# Shaping a minibinder for an HTH domain-containing protein

The target is an HTH domain-containing protein: MGTFISTKGRYAIRFLIDLAEHADEERIPLKDVAERQKISLKYLETFMPSLVKAGLVSGSHGKGGGYSLLRSPSQIMIGTVLRVTEGSIATVACLENGGVECERAAYCKTLPMWRKLDSLITEYLDSVSLQDLIDGTSTEQAPCPFDILPEDSSQL

The starting minibinder is: DDEEDSDEELYRLLEERLEILNNPSSKREARVAFIEIYQILLQMAKRRSANDPLREIILEPLELFRQILDIIFLPRDIRYRKEKRKKN

Predicted structure:
Amino acid sequence: MGTFISTKGRYAIRFLIDLAEHADEERIPLKDVAERQKISLKYLETFMPSLVKAGLVSGSHGKGGGYSLLRSPSQIMIGTVLRVTEGSIATVACLENGGVECERAAYCKTLPMWRKLDSLITEYLDSVSLQDLIDGTSTEQAPCPFDILPEDSSQL
Amino acid sequence: DDEEDSDEELYRLLEERLEILNNPSSKREARVAFIEIYQILLQMAKRRSANDPLREIILEPLELFRQILDIIFLPRDIRYRKEKRKKN
Repeated sequence: MGTFISTKGRYAIRFLIDLAEHADEERIPLKDVAERQKISLKYLETFMPSLVKAGLVSGSHGKGGGYSLLRSPSQIMIGTVLRVTEGSIATVACLENGGVECERAAYCKTLPMWRKLDSLITEYLDSVSLQDLIDGTSTEQAPCPFDILPEDSSQL
Repeated sequence: DDEEDSDEELYRLLEERLEILNNPSSKREARVAFIEIYQILLQMAKRRSANDPLREIILEPLELFRQILDIIFLPRDIRYRKEKRKKN
């Protein structure tokens, strides 16, 4: 189980950003978002019920339908969106089952650090709003982390 | 890796950044700490051989941090790609 944040989570955030950037429209057809974001319409439809049930968006699909944000982008936390789409955002497999001790001695010595890391990731995601992401795209002074990082983990 | 002091230095640096993330003075400080944690995890993984079981333990949080960084910079990443194509 190596994937923590799926395609669904990433696309849900892109969808919500698109709604926020086109908020001058009362309701935004899902097809328009699909075209702008290069996401299949059928795939977007798969997670709309979850976003509606969570109170993040209002609307319906189908002819004449569309969606709008129910909350200000500053009130939509990224941690909330990811819980809706992914369920859990726990980081280490051993921690998912209440921290059952791993048999590896070196892991056991560092377990308190991994638990702290997991809780801080959750707190951080709950402190970042959709508006923070939108504002981040408008600044030219903050370099992209992938431009300054030596390489991503996929090369390992 | 057989250098215990080097591993201990990386764990010390990691804990320092976790304390910053635990009580950041600003959103910028939290973001910088988050990026630095990713860099420290990457170095920790690079110091392990491919057969070291600890490498796999480090790779899980490393991949998670990479995915979160993708999300945090997602709108910026799209803009950067568009500007790069225009310059070509």

All structures and binding outcomes here are computer predictions rather than measurements.

## The target's N-terminal loop and nearby helices

The first candidate, with L18A and Q67E, is predicted to bind more avidly than the starting design. On binder helix 3, Q67 hydrogen-bonds to the backbone of target I5, while E67 bonds to that of F4 too, plausibly because a carboxylate suits a loop's exposed NH groups. On helix 1, A18 touches target M113 but gives up leucine's contacts with K116, L117 and L120. Neither replacement can be credited alone, and both enter the incumbent, the best design so far.

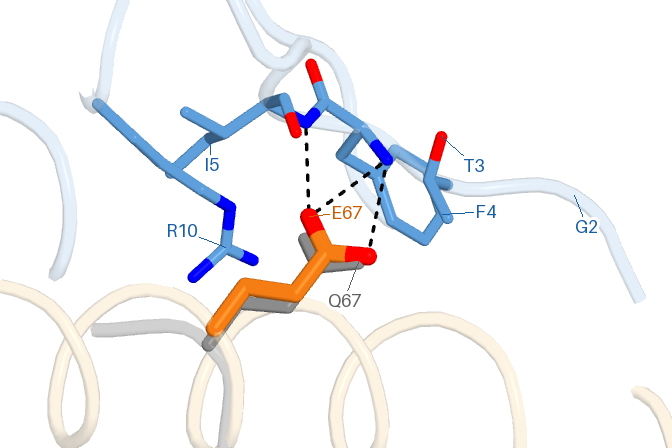
Q67E beside target T3, F4 and I5, with the old side chain gray, the new one orange and target residues blue. In every panel, a dashed line is a polar contact in that particular model; a bond that most other predictions lack is treated as absent in the text.

With L64N, the binder's predicted hold loosens sharply. L64 nestles among target F4, I5, I89, T91 and I121. Asparagine hydrogen-bonds to the T91 backbone but loses the isoleucines, and the binder shifts. A polar group seems a poor trade in this greasy patch.

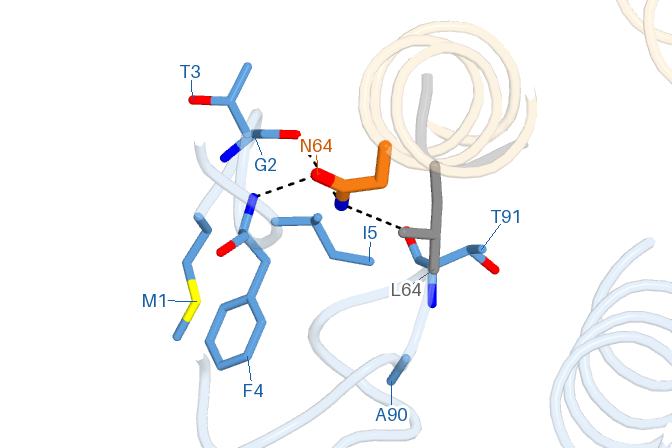
L64N beside target F4, I5 and T91.

What E15R does, basically, is leave predicted binding as it was. Either side chain rests against target M113, which suggests that charge matters little here. The incumbent keeps E15.

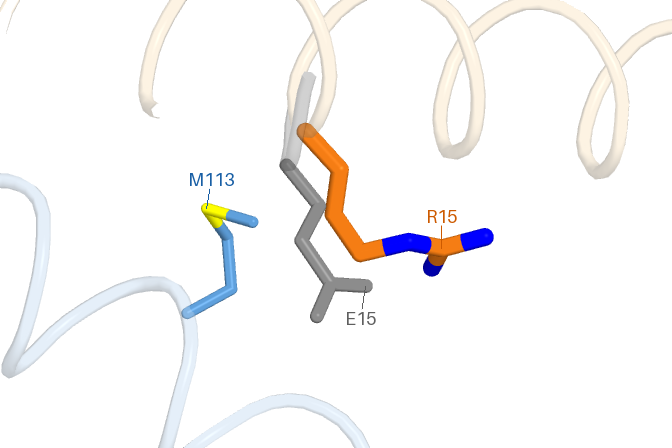
E15R beside target M113.

The candidate with L64V and I71N is expected to bind far less avidly than the incumbent. The shorter V64 retains only target F4 and I121. I71 lies against target I5, I13 and L82, whereas N71 meets R10 instead, and the binder repositions. Lost hydrophobic packing at either site could be responsible.

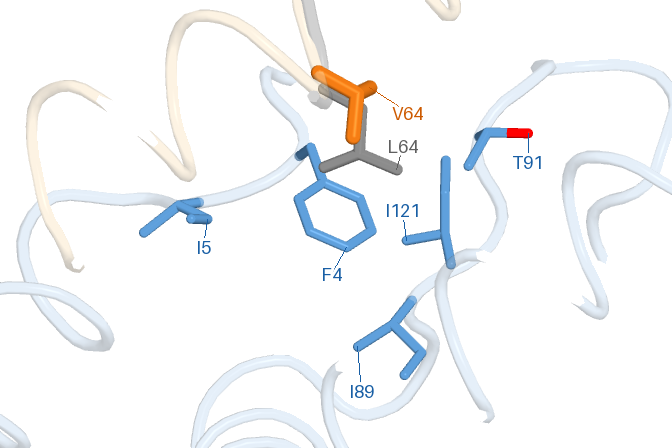
L64V among target F4, I5, I89 and I121.

With R66G, the modelled hold is essentially unchanged. R66 only grazes target S153 and glycine makes no lasting contact, so there is apparently little to lose. R66 stays.

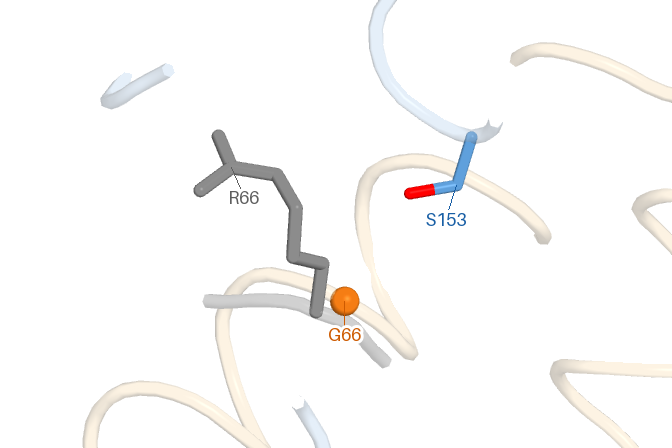
R66G near target S153.

Together, E63L and P75M reduce predicted binding. Binder position 63 keeps target F4 but loses M1, while position 75 keeps target I17 but loses L133. Binder E67 also drops its hydrogen bond to the target's F4 backbone. Proline's compact ring may fit better than methionine, though the pairing leaves the cause open.

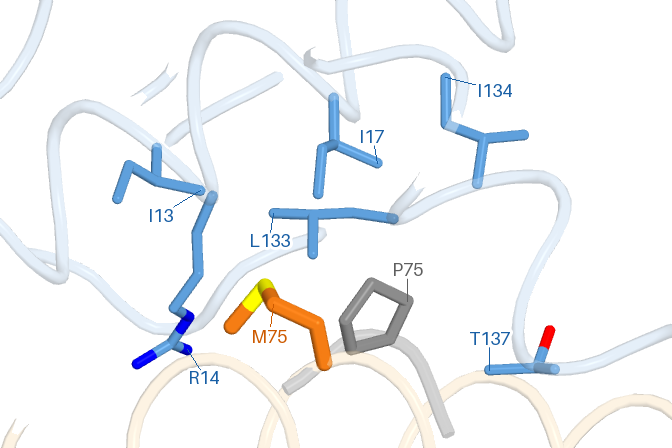
P75M near target I17, L133 and T137.

## The target helix around W114 and L117

The P61F candidate is predicted to bind more avidly than the incumbent. Proline, in binder helix 3, touches target V92 and W114. Phenylalanine keeps both and extends to L95, L117, D118 and I121. The ring appears to fill a largely hydrophobic hollow, and removing proline may also steady the helix. F61 is carried forward.

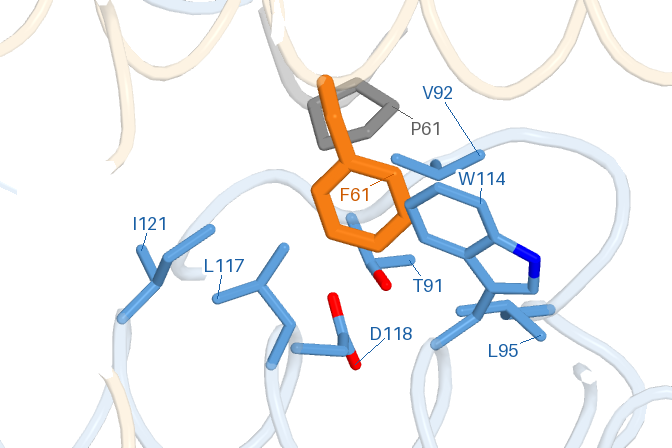
P61F among target V92, L95, W114, L117 and I121.

With F65R and R66Y, the computed hold becomes much looser. F65 sits against target L117 and I121; arginine loses L117 and forms a salt bridge with D118. Y66 reaches target F4, I148 and L149, where R66 hardly engaged the target, and the binding pose moves. Putting charge in a hydrophobic seam is a plausible cost, but the tyrosine may contribute.

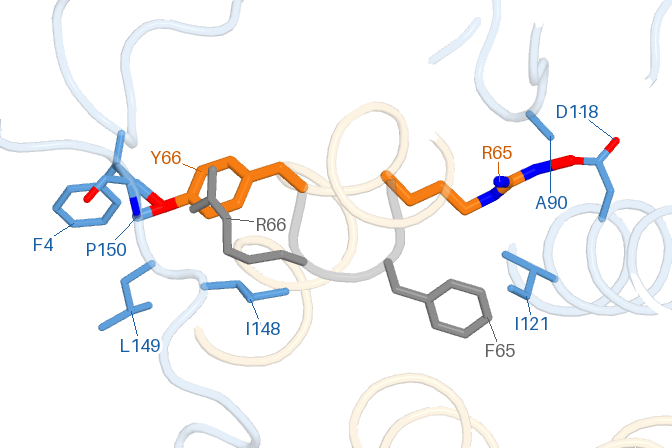
F65R and R66Y near target F4, D118 and I121, with the old binder laid onto the new pose.

N22K leaves expected binding about where it was. Both side chains contact target L120 from helix 1. New salt bridges elsewhere, including binder E15 to target K116, bring no evident benefit, and N22 stays.

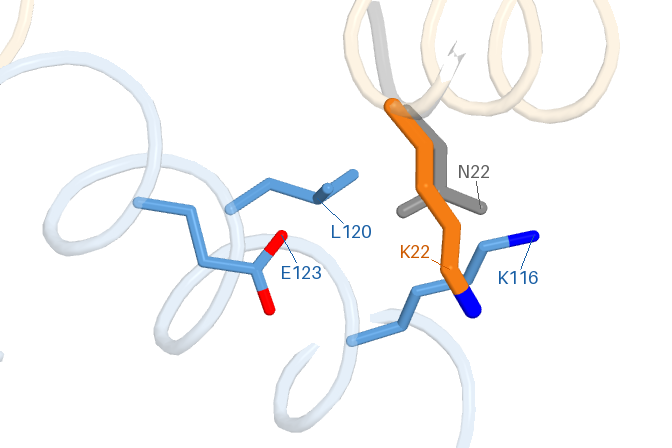
N22K near target K116, L120 and E123.

The candidate combining A18M and L69I is predicted to bind more tightly than the incumbent. A18 by now only brushes target L120, whereas methionine's long, flexible chain lies across M113, K116, L117 and L120, recovering the surface that the original leucine covered. On helix 3, I69 trades leucine's glancing contact with target F146 for packing against P145. Either nonpolar contact could explain the gain, and both replacements join the incumbent.

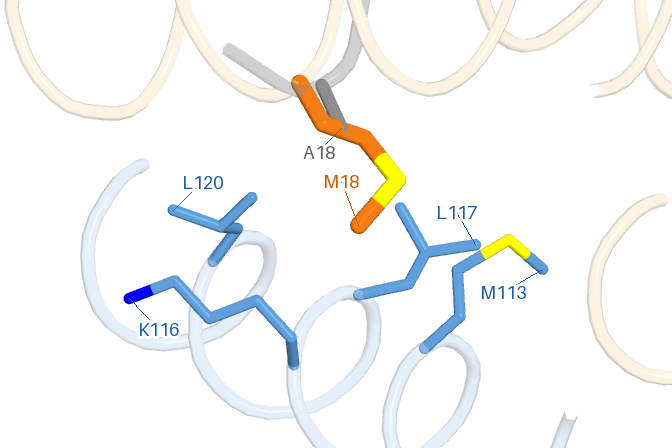
A18M beside target M113, K116, L117 and L120.

## Target Y124 and the interface rim

With L42R and I68F, the predicted grip weakens greatly. Position 42, on binder helix 2, only skims the target before and after. I68 contacts target L125, and the bulkier phenylalanine adds I121 and Y124. Meanwhile binder L21 loses target Y124, and binder M18 and N22 lose contacts too. The ring may crowd out helix 1, although an effect of the new charge cannot be excluded.

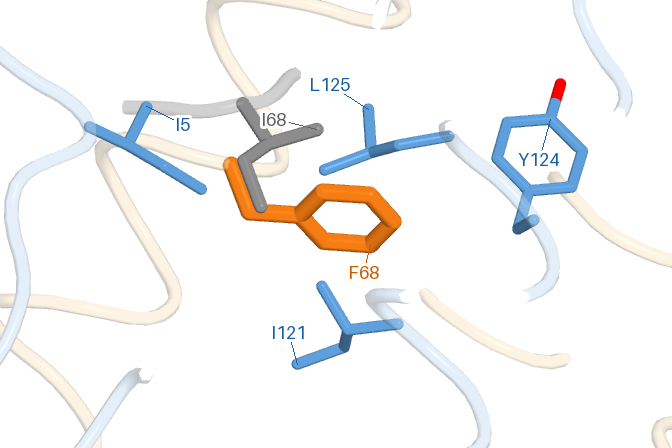
I68F among target I121, Y124 and L125.

What R31G and K82N do is leave modelled binding much as it was. Binder position 31 makes only faint contacts, including with target Y124, as either arginine or glycine, and neither K82 nor N82 has a steady partner. Both sites look peripheral, and neither replacement is kept.

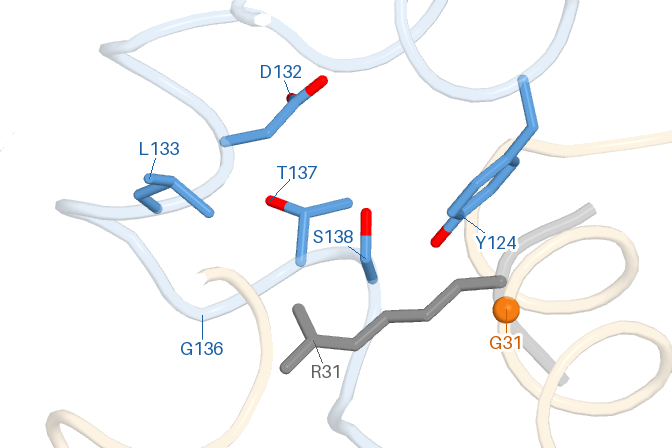
R31G near target Y124, D132 and S138.

The K82R and R85F candidate is expected to bind about as well as the incumbent. R82 gains a salt bridge to target E21 that lysine lacks, while binder position 85 finds no lasting contact either way. Water may compete with a bridge at the rim, limiting its value. The incumbent stands.

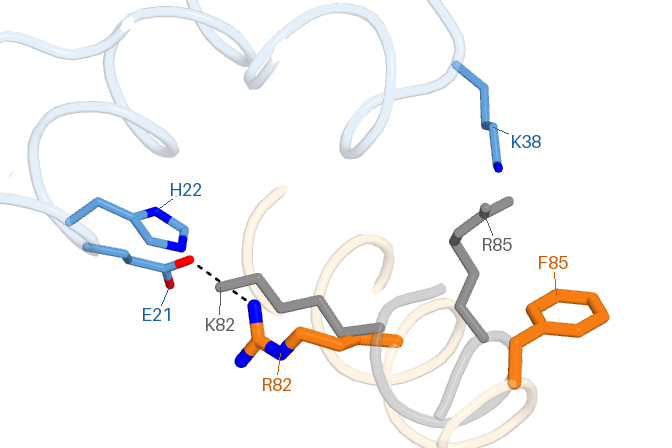
K82R and R85F with target E21, H22 and K38.

With L21R and F34L, the expected hold slackens considerably. Binder L21 and F34 both lean on target Y124. Their replacements still do, and R21 adds target L120, but binder M18, N22 and A30 lose contacts with target M113, L120 and Y124, respectively. Adding charge and removing a ring may disturb how helices 1 and 2 sit together.

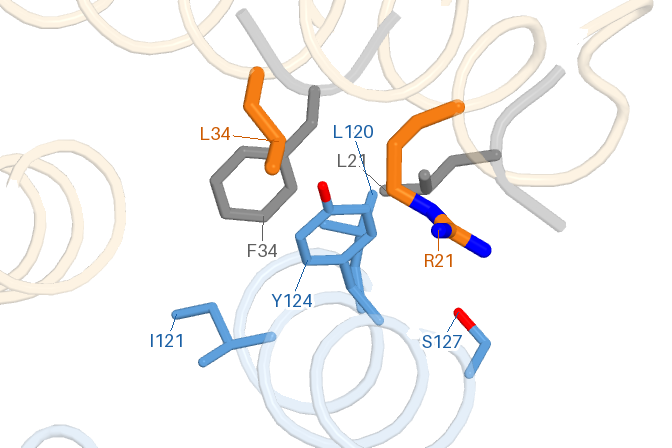
L21R and F34L around target L120 and Y124.

L21F and F34M together lower predicted binding. F21 touches target L120 as well as Y124, but M34 scarcely reaches that tyrosine, and binder A30 loses it. Both candidates lacking F34 fare worse, which is consistent with a useful aromatic contact, though both also replace L21. The incumbent keeps L21 and F34.

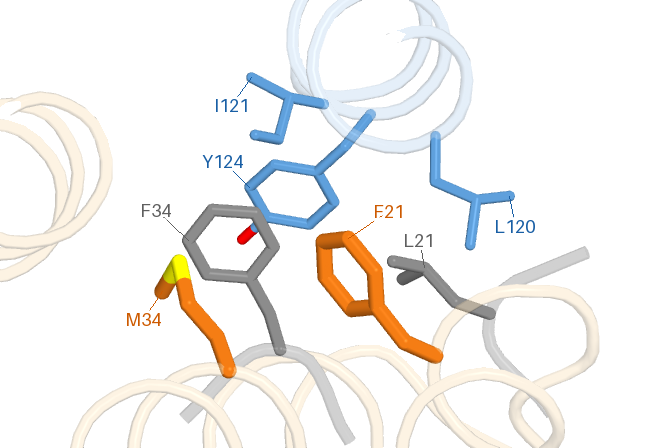
L21F and F34M around target L120, I121 and Y124.

## The whole interface

The best design overall carries L18M (by way of alanine), P61F, Q67E and L69I, and is predicted to bind far better than the start, with a confidently modelled interface.

Its sequence is: DDEEDSDEELYRLLEERMEILNNPSSKREARVAFIEIYQILLQMAKRRSANDPLREIILEFLELFREIIDIIFLPRDIRYRKEKRKKN

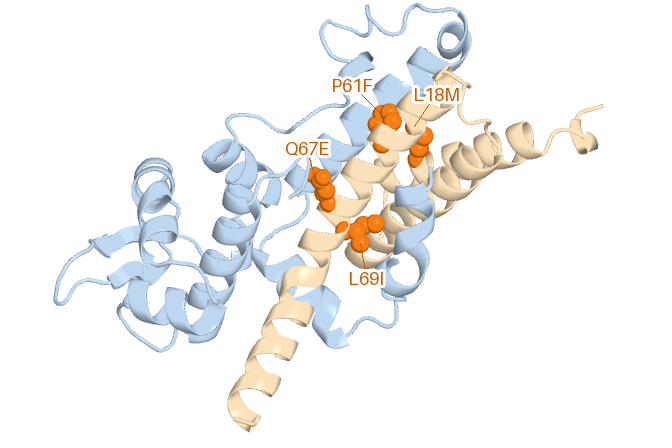
The final complex, with the target pale blue, the binder pale orange and side chains that differ from the start as orange spheres.

The predictions favor a hydrophobic binder face along the target helix from M113 to L125. The clearest single gain is phenylalanine at binder position 61, reaching between target V92, W114 and I121. Leucine suits position 64, against target F4. Paired replacements give less direct support to binder E67 for bonding to the target's N-terminal backbone, M18 and I69 for nonpolar packing, and L21 and F34 around target Y124. They also favor keeping binder F65, I68, I71 and P75.

The predictions argue against a small polar residue at binder position 64 and, more tentatively, against polarity at 71, charge at 21 or 65, and extra bulk at 68. Changing charges at binder positions 15, 22, 31, 66, 82 and 85 offers no evident gain. In these models, the target mainly rewards well-fitted nonpolar side chains at the center of the interface.